The starting design was a nanobody directed against the human protein SPO16 homolog (SPO16), modelled with its CDR3 loop lying along a strand of the target and CDR2 beside the loop that follows.

Target sequence: MAESGKEKIKWTTTIIISSSLKSYEVATALENRSHKVRYSDSVENGSIIFSLSGVAFLLMDTKECLLSTEEIFLAKIEKFINIHQNSFLVLSAALHGPEEWKLMFRIQQRFLGCNLRILPVHNTVNAINLMCTIAKTTSKPYIDSICYRMITAKAYIIEQSPVWKTLQKIKLNSDSVNPN

Starting nanobody: AVQLQASGGGFVQPGGSLRLSCAASGFTFSSYAMGWFRQAPGKEREFVSAIDNSGTSTYYADSVKGRFTISRDNSKNTVYLQMNSLRAEDTATYYCAKDTYPQSWTRYESDYDYWGQGTQVTVSS

Predicted structure:
Amino acid sequence: MAESGKEKIKWTTTIIISSSLKSYEVATALENRSHKVRYSDSVENGSIIFSLSGVAFLLMDTKECLLSTEEIFLAKIEKFINIHQNSFLVLSAALHGPEEWKLMFRIQQRFLGCNLRILPVHNTVNAINLMCTIAKTTSKPYIDSICYRMITAKAYIIEQSPVWKTLQKIKLNSDSVNPN
Amino acid sequence: AVQLQASGGGFVQPGGSLRLSCAASGFTFSSYAMGWFRQAPGKEREFVSAIDNSGTSTYYADSVKGRFTISRDNSKNTVYLQMNSLRAEDTATYYCAKDTYPQSWTRYESDYDYWGQGTQVTVSS
């Protein structure tokens, strides 16, 4: 059902994206892959959340980070990883030169021992391919562990969160694995 | 029971203006995004505009951007659509709708669970 000329169901999911990314080509590209994109002002600017896969990506432009104060972008990353158990930082730059690598190493040093993975990318296509690959790979075992995701999201506070409420209403991808 | 009552439609000349209203009841209005959709005779229903639950973020179809303004008053449980510079192709039945999911928005019609009865807008000489 999913791919042209194939009989297998193509993997699709629902993705929650920060409203700050609405006009960026990342949203259009995810929809072109048949994913359902929803927007929220309740998530950190630059967030791309694959809630059914249990992974979250924070998209940051290295030029903007280098023009900003260190305190500001580190605090943003810290808040993000405190909310999302499986966090990825997508650092975008056309070229990863000495200043971009210094920035990446500073972030790695600050969050040493935290569950944060840093993904340097140089274009939107590279970022989307990487995020979708990670989310798809994670979703297969994660579909069987819905309870685990609820437990690790700290249920009492999470019951009030927009992400948890949205998840409760979204059909799980596990229903599409065998319908053919 | 969730109820959405749209009003404010009518006949207007090209270049004119109309303001649609949609009164909502039966749910926590301030928790949900609201949308406007329209359907012309013989065509599929299409997205027009959406507004998030707080009213701070608004979204428009390309065909209406710059001419239409969506707004809401959470104290009155009402969403509005100000339509300016109306054209013949804006002629349609306009529906307000409630997003199924709280605190996010979408252009996808299938994610709206409750719909108003619609109000007719006719733009002609």

All structures and effects on binding described here were computed, not measured. Residues are numbered sequentially along each chain, not by an antibody scheme.

In CDR3, Trp105 paired backbone to backbone with target Tyr39. The binder's Asp99 formed a salt bridge with target Arg38, and its Asp111 bridged to target Lys36 and Arg38. In CDR2, Asp52 sat near the like charge of target Asp41.

The first step, Gln103Ile + Asp111Tyr in CDR3, gave a far weaker predicted binder than the start. Gln103 had made a backbone hydrogen bond to target Ser40, and tyrosine could not replace the charge of Asp111. The variant could not be placed reliably, and neither substitution could be blamed alone.

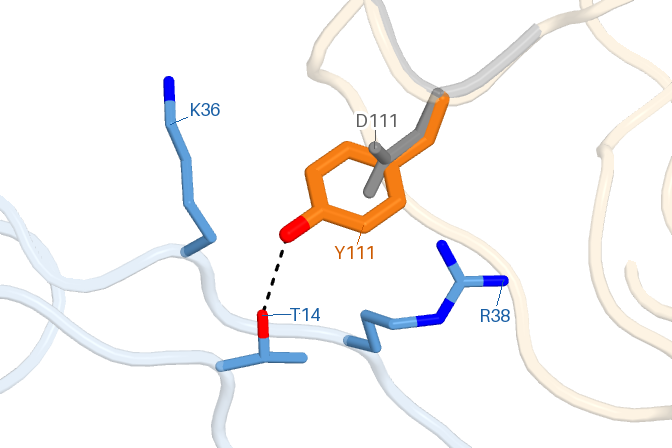
Asp111Tyr near target Thr14, Lys36 and Arg38 (blue), with the old side chain gray, the new one orange and the old binder laid onto the new pose. The close-ups each come from a single predicted structure, whose polar contacts are dashed; a bond that most other predictions lack is treated as absent in the text.

Asp52Ser + Thr56Arg, in CDR2, brought a large gain in predicted affinity. Ser52 hydrogen-bonded to target Asp41, and Arg56 reached that residue's backbone, where threonine had only grazed the residue. The pose shifted, and binder Ser54 also bonded to target Asp41. Relief of charge repulsion probably helped, although the substitutions were not tested separately. Both were carried forward.

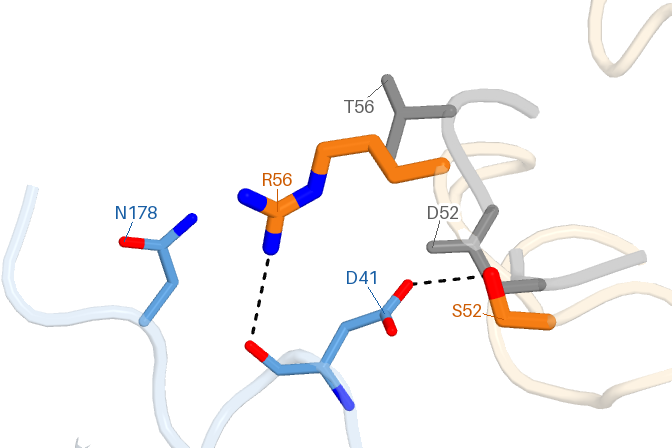
Asp52Ser + Thr56Arg with target Asp41 and Asn178.

With Arg56Thr + Asp111Arg, the modelled complex seemed far more loosely bound than the best design so far. The pair removed the arginine that bonded to target Asp41 and reversed the charge facing target Lys36 and Arg38. Repulsion was a plausible cause, but no dependable pose emerged to show it.

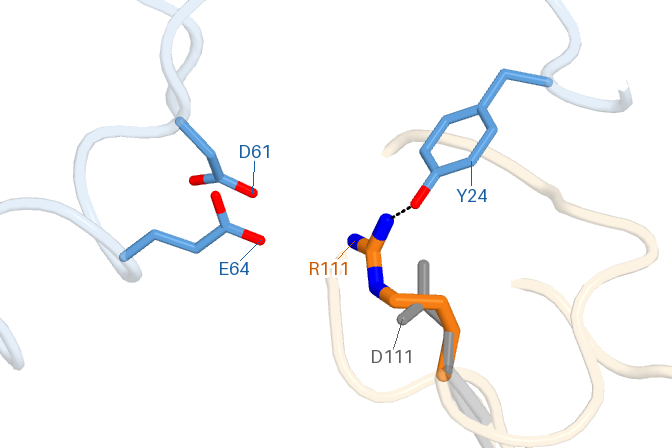
Asp111Arg with target Tyr24, Asp61 and Glu64, the old binder overlaid on the new pose.

Ser52Lys made predicted binding much weaker. Serine had hydrogen-bonded to target Asp41, whereas the lysine variant's placement was uncertain. A positive charge might seem ideal beside an aspartate, but lysine was perhaps too long for the space.

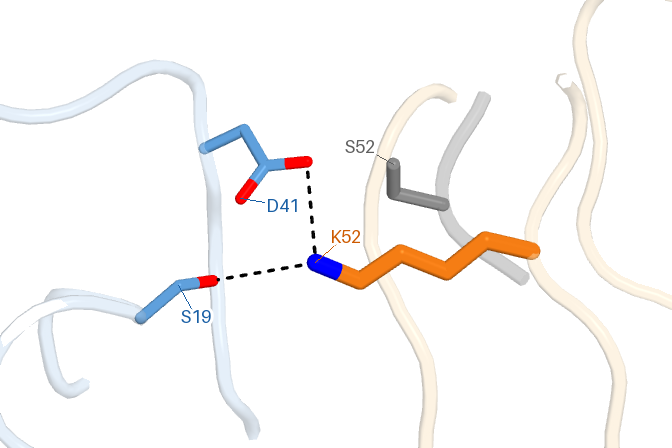
Ser52Lys with target Ser19 and Asp41.

After Arg56Thr + Asp99Lys, the computed affinity was far lower. Arg56 had bonded to the backbone of target Asp41, and Asp99 had paired with target Arg38, which lysine would be expected to repel. With both changed and no trustworthy pose, their shares of the loss were unknown.

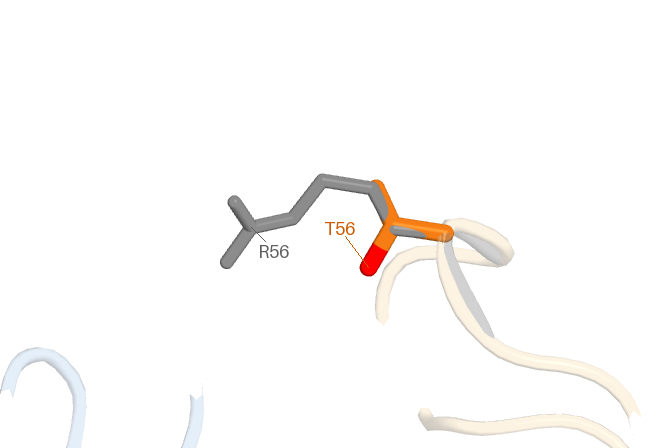
Arg56Thr, the old binder overlaid on the new pose, with no target residue near enough to draw.

Judged against the best design so far, the Tyr101Glu variant's predicted hold was neither firmer nor looser. Like tyrosine, glutamate at this CDR3 position rested against target Arg38, but it formed no salt bridge. Binder Ser104 gained packing against that arginine, while binder Tyr108 lost its contacts with target Glu31 and Lys36. Tyr101 was retained.

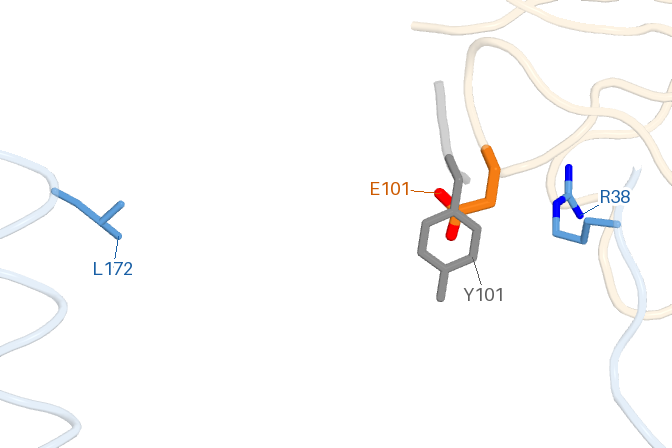
Tyr101Glu with target Arg38 and Leu172.

The nanobody with Arg56Thr + Ser104Gly was predicted to be a far weaker binder than the best design so far. Besides giving up Arg56, it lost a CDR3 serine that had hydrogen-bonded to target Arg38 through both backbone and side chain. Glycine lacks the hydroxyl and may have loosened the loop, but the pose was unresolved and neither effect was isolated.

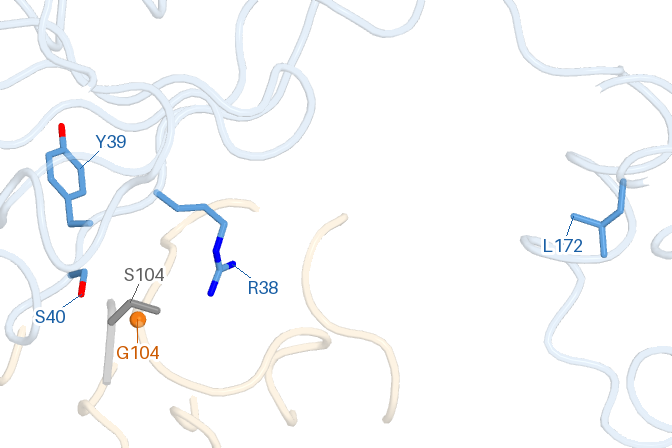
Ser104Gly with target Arg38, Tyr39, Ser40 and Leu172.

Gln103Arg produced a gain in predicted affinity. Arginine kept the backbone hydrogen bond to target Ser40, gave up glutamine's bond to target Ser42 and lay against target Lys171. The pose shifted, and binder Thr106 bonded to the backbone of target Val37. The added contacts apparently outweighed the proximity of like charges, and Arg103 was carried forward.

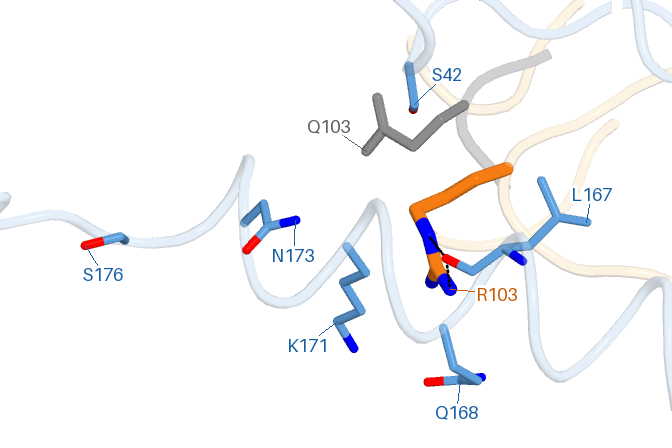
Gln103Arg with target Ser42, Leu167, Gln168 and Lys171.

With Tyr101Leu, the modelled complex seemed about as tightly bound as before. Leucine preserved tyrosine's packing against target Arg38 and Val163 and added target Gln160, while the bond from binder Thr106 to target Val37 disappeared. As with glutamate, the result suggested that the ring was dispensable, but Tyr101 stayed.

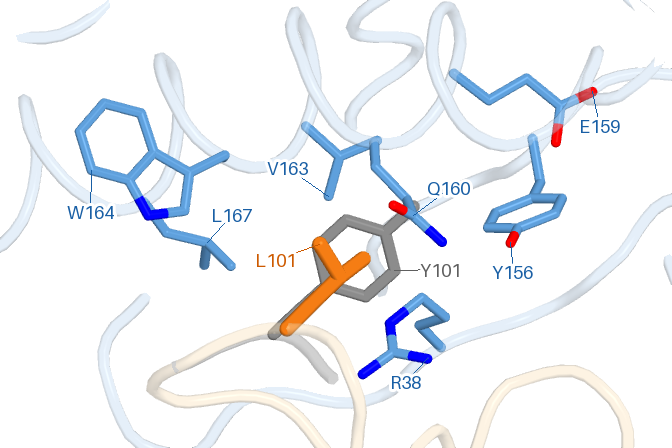
Tyr101Leu with target Arg38, Gln160, Val163 and Trp164.

Ser52Asn weakened predicted binding. Asparagine still hydrogen-bonded to target Asp41 and also reached target Asp175. However, binder Ser54 lost its bond to target Asp41, and binder Thr58 and Tyr59 lost contact with target Lys22. The larger side chain may have unsettled CDR2 more than new contacts elsewhere could repay.

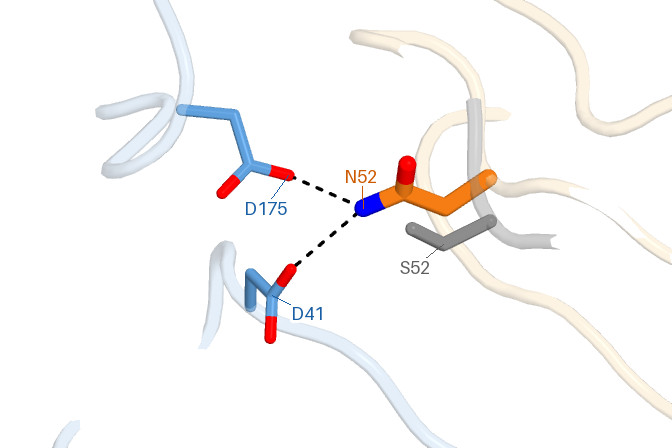
Ser52Asn with target Asp41 and Asp175.

After Trp105His, the expected affinity was about the same. Histidine kept the backbone pairing and packing with target Tyr39, lost tryptophan's contacts with target Ser19 and Lys22, and added a bond to the Tyr39 backbone and packing against target Ser40. A new salt bridge from binder Arg56 to target Asp41 may also have compensated. The substitution was not kept.

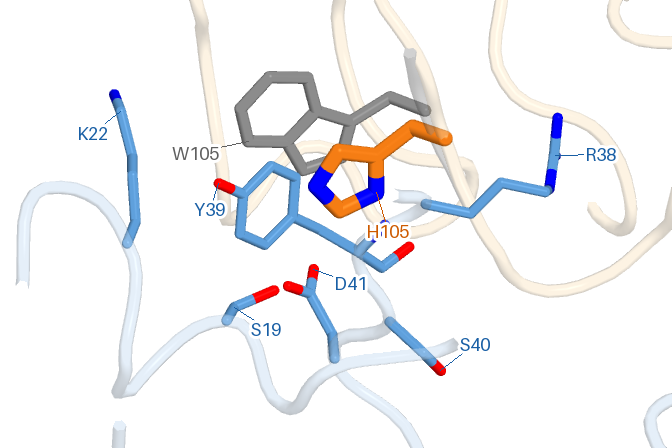
Trp105His with target Ser19, Lys22, Tyr39 and Ser40.

Compared with the best design so far, the Trp105Tyr variant had a firmer predicted hold. Tyrosine preserved the hydrogen bond to target Ser19, the packing against target Lys22 and Tyr39, and the backbone pairing, and it also touched target Ser40. Binder Tyr59 gained contact with target Tyr39 and bonded to target Glu31 in place of binder Tyr108. The smaller polar ring may have let its neighbours settle closer. Tyr105 was carried forward.

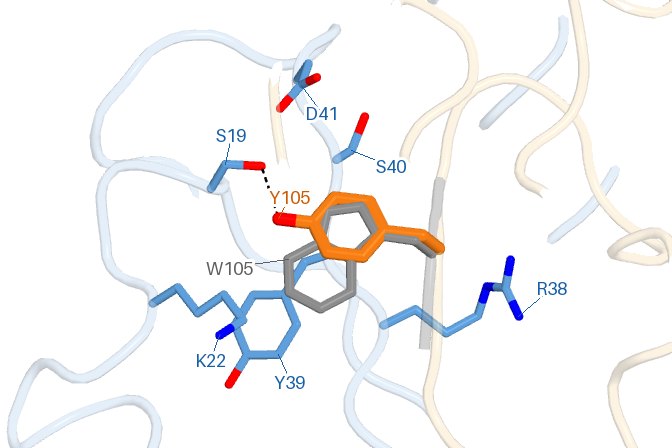
Trp105Tyr with target Ser19, Lys22, Tyr39 and Ser40.

Arg103Ile gave a much weaker predicted binder than the best design so far. Isoleucine maintained the backbone bond to target Ser40 and packing against target Ser42. Arginine, however, had also lain along target Lys171 and, in this design, hydrogen-bonded to the backbone of target Leu167. A short, branched, nonpolar side chain presumably could not bridge to that helix.

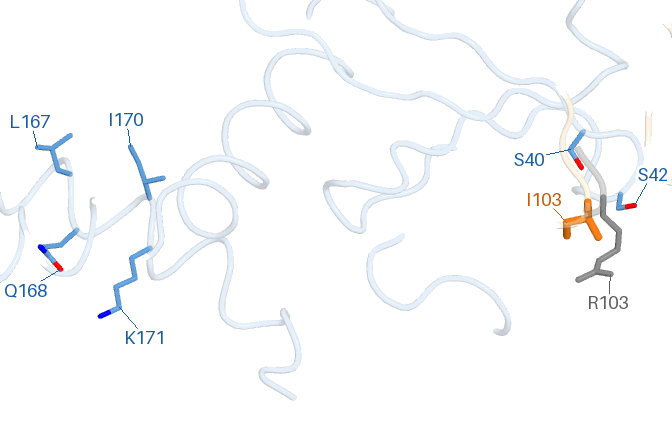
Arg103Ile with target Ser40, Ser42, Leu167 and Lys171.

Tyr105Leu caused a large loss of predicted affinity. Of tyrosine's contacts, only the backbone pairing with target Tyr39 survived, and binder Arg56 and Tyr59 lost their bonds to target Asp41 and Glu31, respectively. Together with the tryptophan and histidine results, this suggested that the site suited a flat ring bearing a polar group.

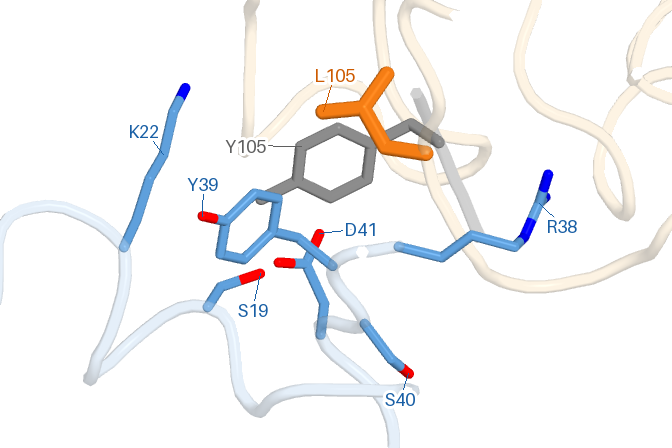
Tyr105Leu with target Ser19, Lys22, Tyr39 and Ser40.

The best design overall carried Asp52Ser + Thr56Arg + Gln103Arg + Trp105Tyr. It ranked far above the start in predicted binding, and its interface was modelled with confidence.

Final nanobody: AVQLQASGGGFVQPGGSLRLSCAASGFTFSSYAMGWFRQAPGKEREFVSAISNSGRSTYYADSVKGRFTISRDNSKNTVYLQMNSLRAEDTATYYCAKDTYPRSYTRYESDYDYWGQGTQVTVSS

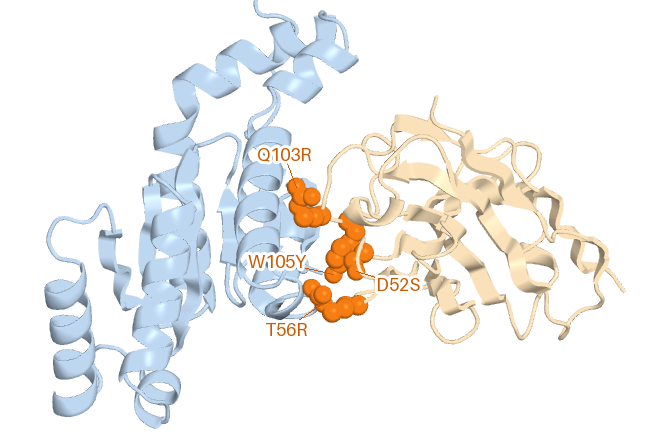
The whole final complex, with the target pale blue, the binder pale orange and the side chains that differ from the start as orange spheres.

Against SPO16, the predictions favored a CDR3 that followed the target strand from Lys36 to Ser40. Binder position 105 did best with a polar aromatic ring, especially tyrosine, and position 103 with an arginine long enough to reach the neighbouring helix, whereas position 101 tolerated quite different side chains. Binder Asp99, Ser104 and Asp111 complemented the target's basic Lys36 and Arg38 and appeared worth keeping, although each was changed only alongside another residue. In CDR2, the predictions favored a small, neutral hydrogen-bonding serine at 52, together with arginine at 56, around target Asp41. They argued against larger or charged residues at 52, aliphatic residues at 103 and 105 and, less certainly, positive charges at 99 and 111.